# Side-chain replacements in a minibinder against a phage connector protein

The target is the phage gp6-like head-tail connector protein from Paracoccus.

Target sequence: MKVLTDIVGLPISASELIDHIPFDPEAAPKLQALIEAAVSVVETATNRPMMRREVEIELPACGWSLFWLPCAPVIALRDAEGAELISGFNEPRIRRGTYAGETIIAEVGYEHRDRIPRQMRQAVILLVKEWLETEISVGERYDAPVLSFGFHRLIKQVKYTRPQVLC

Starting minibinder: SERRRELRRLKKEILDIIEELEQKYPDPEMEFFNNLVREEVKEADESSIPSLERLLKQFRKHLERKKREYEEANQ

The two are predicted to dock like this:
């Protein structure tokens, strides 16, 4: 799955951030990098893009009539004449119809920041807080991030998992 | 209504402080956070008043600290 557009904005507000992490202007540049990294970790762990973007998705070569998409939610398909998006918010799948392309472009993520599950926003804040407390620099070290029980519990509640039905 | 007037007042005060900080005490490292606050202010409604009050309190403290630091550095 290849991202085609710039991702604009962040899924958390300034007030949400300062409620959990003391306001410190000297930490501001470090904080930005940590937030962006935490967002990426949460998106990967849940298969849920937060801020909306367009992606290119590879389709099976043949033998499919219904294809379950690798992430949720899916807002719309682009340039997909003949194909139909089904249950985009919950269980996104494509009915092939007459569509013959080997890839498809979709807009994915939440239409509004408010629609992002609270658990995902909380997970981002939790990661940033834990990383700041342990002084881990995501951009300078390749050690695996510390993943707490709290993080895994939040992710489990909202993770999108593809059903194994066809193809 | 009184809540709408309070909302407008909070939004204006926060944005005015950010503008003063950026004009008088420029800090490129704060650009990210200032923009995040601007987005929250833009989307705020009457239910946001407690959150905006907390932001305003923090920005007032931040502005006063910058004023003191500037005066000490230029004496």

All structures and binding effects described here are computed, and none is measured.

## 1. Leu55Ile

The starting design is the template for the first mutant. Its Leu55, on helix 3, rests against the target's Ala14, Ser15 and Ile18. With isoleucine here, it is predicted to bind far more weakly, and no reliable binding arrangement emerges. The two residues are equal in size, so branching closer to the backbone may spoil the fit.

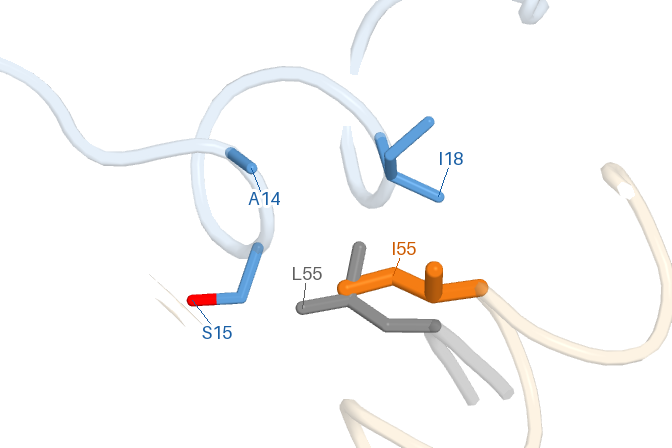
Leu55Ile beside target Ala14, Ser15 and Ile18, with the old side chain gray, the new one orange and target residues blue. Throughout, dashed lines are the polar contacts of just the one model drawn; only those that persist from model to model count as bonds in the text.

## 2. Val37Tyr

Val37, on binder helix 2, touches the target's Ala14. Tyrosine is computed to be highly unfavorable, leaving the binder's placement uncertain. Its ring probably needs more room than this site offers.

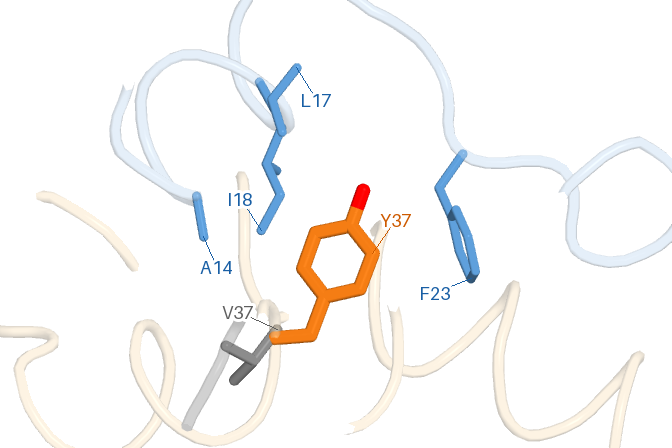
Val37Tyr with target Ala14, Leu17, Ile18 and Phe23.

## 3. Glu29Ile

Glu29, on binder helix 2, lies against the target's Pro29. The isoleucine mutant underperforms the template in silico and cannot be placed with confidence. A hydrophobic neighbor for proline seems reasonable, and the contacts do not explain the loss.

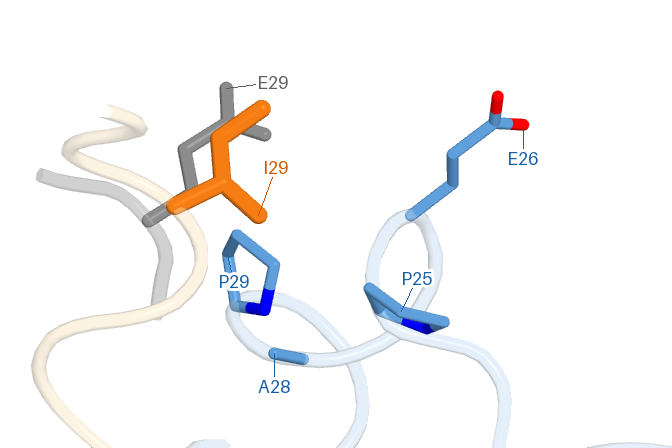
Glu29Ile with target Pro25, Glu26, Ala28 and Pro29.

## 4. Phe32Thr

The ring of Phe32, on binder helix 2, meets the target's Leu10, Gln32 and Ile35. With threonine instead, the design is expected to be a much weaker binder. No dependable complex is modelled, perhaps because a small polar residue cannot cover this largely hydrophobic patch.

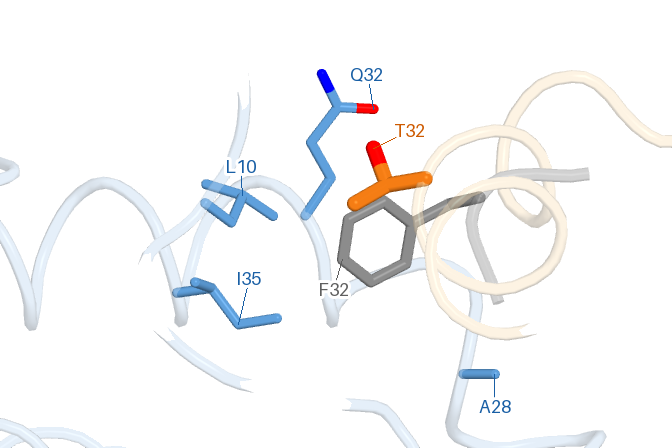
Phe32Thr with target Leu10, Ala28, Gln32 and Ile35.

## 5. Phe32Ser

Serine now replaces the same ring beside the target's Leu10, Gln32 and Ile35. This mutant is predicted to bind far more weakly than the template, and its orientation is unresolved. Serine offers even less nonpolar surface than threonine, so the same explanation plausibly applies.

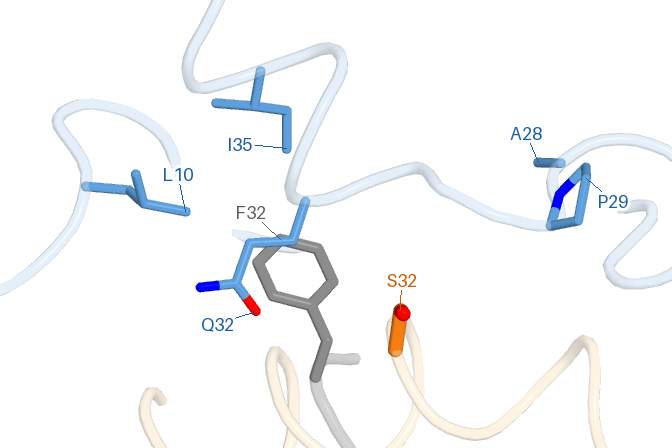
Phe32Ser with target Leu10, Ala28, Pro29, Gln32 and Ile35.

## 6. Phe32Val/Leu55Met

Binder Phe32 contacts target Leu10, Gln32 and Ile35, while binder Leu55 contacts target Ala14, Ser15 and Ile18. Replacing both is computed to be very unfavorable and yields no trustworthy interface. Both new residues are hydrophobic, suggesting that size and shape also matter, though their separate effects are unknown.

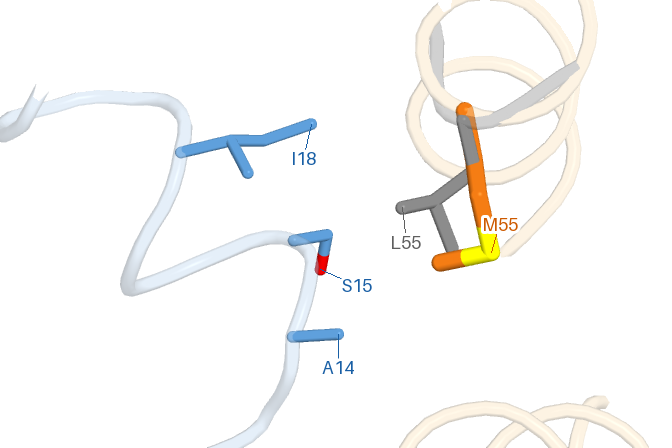
Leu55Met, overlaid on the template's pose, with target Ala14, Ser15 and Ile18.

## 7. Met30Tyr/Phe32Glu

Met30, on binder helix 2, leans on the target's Phe23 and Pro25, and binder Phe32 covers the target's Leu10, Gln32 and Ile35. In silico, the double mutant underperforms by a wide margin, with no settled position on the target. Burying a carboxylate in place of a ring could be costly, but the tyrosine may contribute too.

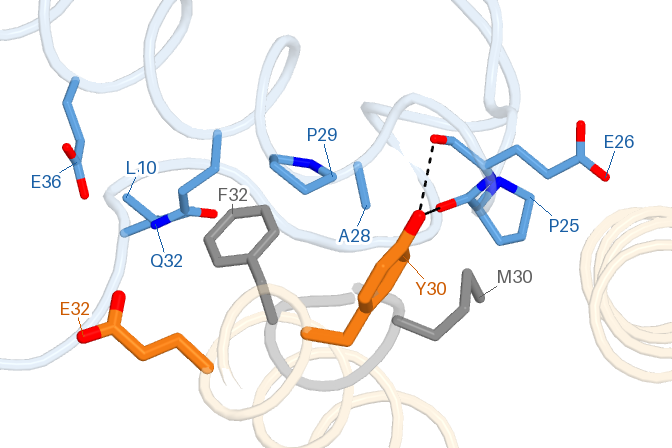
Met30Tyr/Phe32Glu with target residues including Leu10, Pro25 and Gln32.

## 8. Glu29Leu/Leu36Ala

On binder helix 2, Glu29 touches target Pro29, and Leu36 spans target Leu10, Ser13 and Ala14. A much weaker binder is expected from this pair, and its contacts cannot be assigned reliably. Alanine may leave a gap where leucine sat, although neither replacement is tested alone.

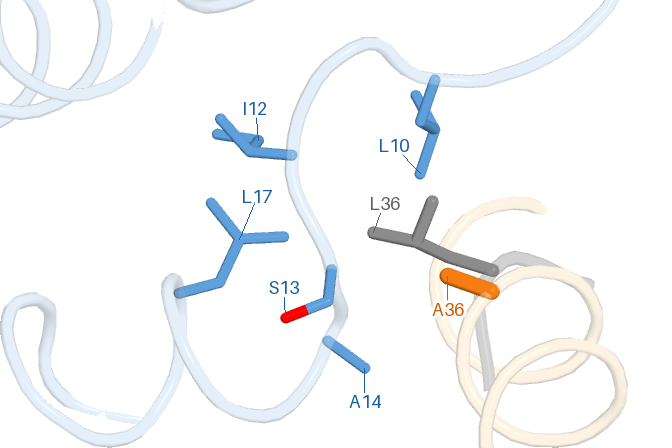
Leu36Ala with target Leu10, Ile12, Ser13, Ala14 and Leu17.

## 9. Phe32Leu

Leucine takes the place of the binder ring facing the target's Leu10, Gln32 and Ile35. The replacement is computed to be strongly unfavorable, and the bound arrangement is uncertain. Hydrophobicity alone appears insufficient here, since leucine lacks the reach and flat face of phenylalanine.

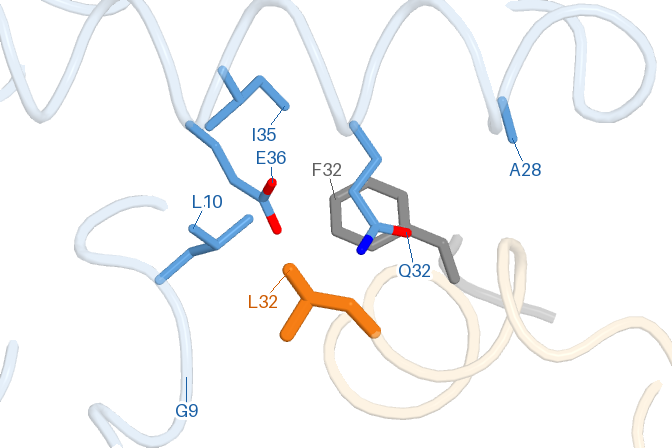
Phe32Leu with target residues including Leu10, Gln32 and Ile35.

## 10. Glu43Gln

Glu43, on binder helix 2, forms a salt bridge with the target's Arg113. The glutamine mutant is predicted to bind more weakly. Gln43 only grazes the arginine. Because the amide keeps roughly the shape of the carboxylate, the missing charge is the likely cause.

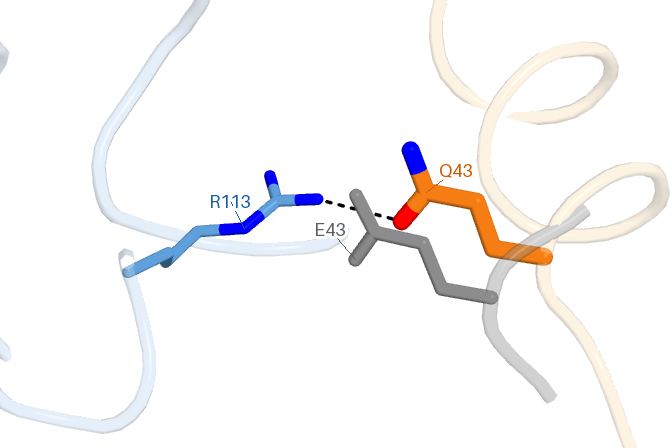
Glu43Gln with target Arg113.

## 11. Glu39Arg/Leu55Lys

Glu39, on binder helix 2, has no consistent partner on the target, whereas binder Leu55 meets target Ala14, Ser15 and Ile18. This mutant greatly underperforms in silico, and no convincing complex emerges. Lysine's charge may be poorly tolerated against those mostly nonpolar residues, but the arginine's effect cannot be separated.

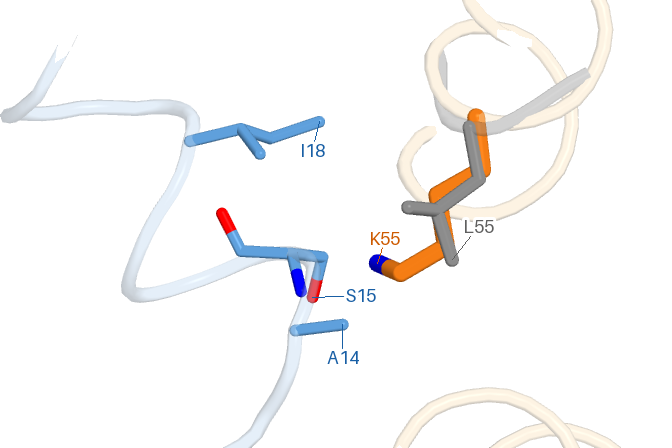
Leu55Lys, overlaid on the template's pose, with target Ala14, Ser15 and Ile18.

## 12. Arg54Asp

Arg54, on binder helix 3, makes a salt bridge to the target's Asp19. With aspartate, the design is expected to be a far weaker binder, and its placement is doubtful. The replacement probably turns an attraction into repulsion between two carboxylates.

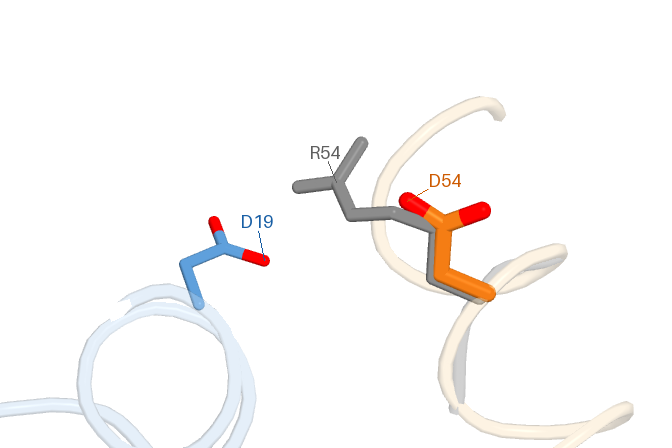
Arg54Asp, overlaid on the template's pose, with target Asp19.

## 13. Phe33Leu

Phe33, on binder helix 2, sits among the target's Ala14, Leu17 and Phe23. Leucine here is computed to be unfavorable. Of those partners it keeps only Phe23, which suggests that the larger ring is needed to bridge the target's helix and the neighboring loop.

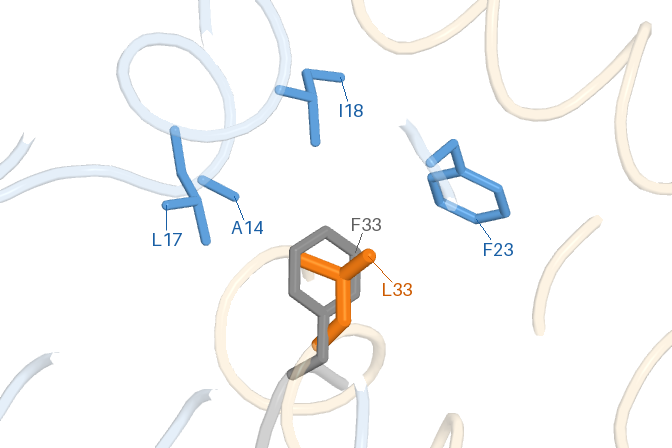
Phe33Leu with target Ala14, Leu17, Ile18 and Phe23.

## 14. Phe32Trp

Tryptophan replaces binder Phe32 at its contact with the target's Leu10, Gln32 and Ile35. The mutant is predicted to bind far more tightly and becomes the template.

Trp32 keeps those partners, reaches target Leu17, Ala28 and Leu31, and hydrogen bonds to the Ala28 backbone. Binder Met30 also gains contact with Ala28. The indole probably fills space that phenylalanine leaves open, while its NH supplies a donor that phenylalanine lacks. A roomy hydrophobic site would also account for the losses with smaller residues here.

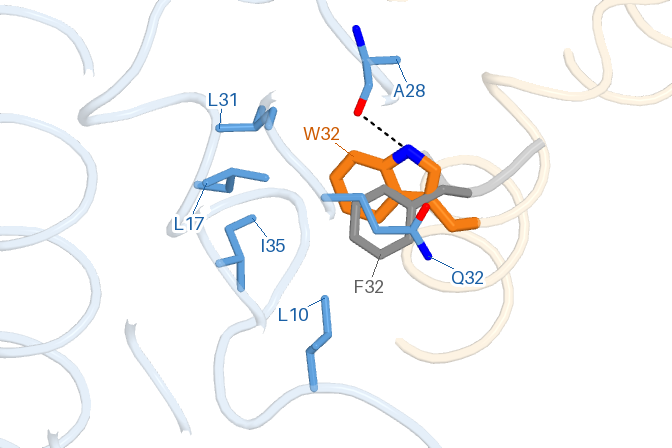
Phe32Trp with target Leu10, Leu17, Ala28, Leu31, Gln32 and Ile35.

## 15. Glu40Asp/Gln58Phe

In the Trp32 template, Glu40 on helix 2 hydrogen bonds to the backbone of target Ala14 and Ser15, and both touches and hydrogen bonds to Ser15 itself. Gln58, on binder helix 3, only brushes target Ile18 and Phe23. The double mutant outperforms the template in silico, and both replacements are carried forward.

Asp40 keeps the backbone bonds, fits against target Ser13 and Ala14, and forms a salt bridge with target Arg113. The bond to the Ser15 side chain is lost, as is a bridge that binder Glu39 makes to Arg113 in the Trp32 template. Binder Phe58 and Trp32 now both meet target Phe23, and binder Arg54 settles against target Asp19. The shorter acid, the added aromatic contact or both could explain the gain.

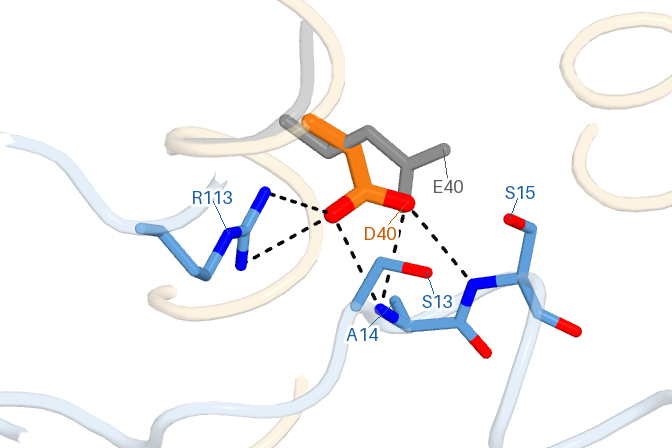
Glu40Asp with target Ser13, Ala14, Ser15 and Arg113.

## 16. Glu29Ser/Tyr70Trp

Binder Glu29 touches the target's Pro29, while Tyr70, on binder helix 3, makes no lasting target contact. The pair is computed to be about neutral, so the template stays. Ser29 still meets Pro29, and Trp70 finds no steady partner. Unless the two effects cancel, glutamate's charge seems dispensable at position 29.

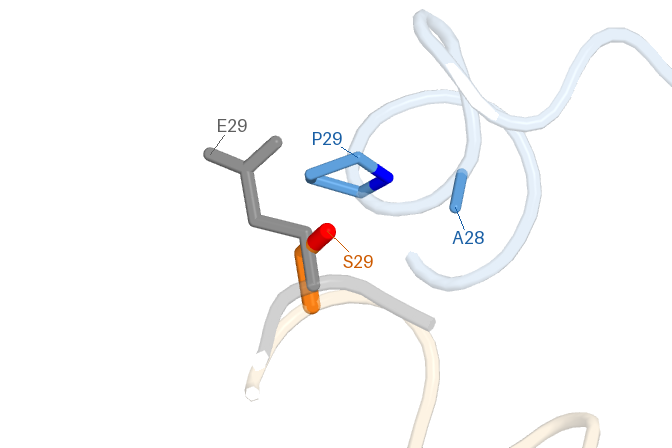
Glu29Ser with target Ala28 and Pro29.

## What the target wants from a binder

The best design is Phe32Trp/Glu40Asp/Gln58Phe. It is predicted to bind far more tightly than the starting design, through a confidently modelled interface.

Final sequence: SERRRELRRLKKEILDIIEELEQKYPDPEMEWFNNLVREDVKEADESSIPSLERLLKFFRKHLERKKREYEEANQ

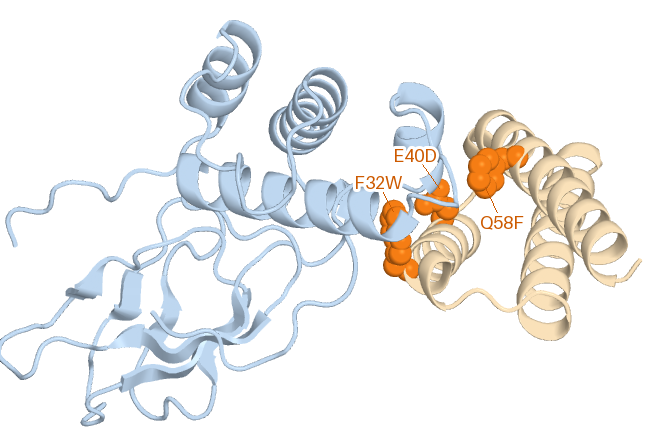
The final complex, with the target pale blue, the binder pale orange and the Phe32Trp/Glu40Asp/Gln58Phe side chains as orange spheres.

The predictions favor an aromatic core on binder helix 2. Tryptophan at position 32 gives the clearest gain, covering the target patch around Leu10, Leu17 and Ile35 and bonding to the Ala28 backbone. Phenylalanine is preferred to leucine at 33. Binder Leu36, Val37 and Leu55 surround target Ala14 with aliphatic side chains, while binder Met30 and Phe58 meet target Phe23.

Around this core, the predictions favor complementary charges: acids at binder positions 40 and 43 facing target Arg113, and arginine at 54 facing target Asp19. Asp40, which also bonds to the target backbone, is supported only in combination with Phe58.

The replacements to avoid, by these predictions, are smaller residues at 32 or 33, a bulky ring at 37, isoleucine at 29 or 55, loss of the charge at 43, and reversal of the charge at 54.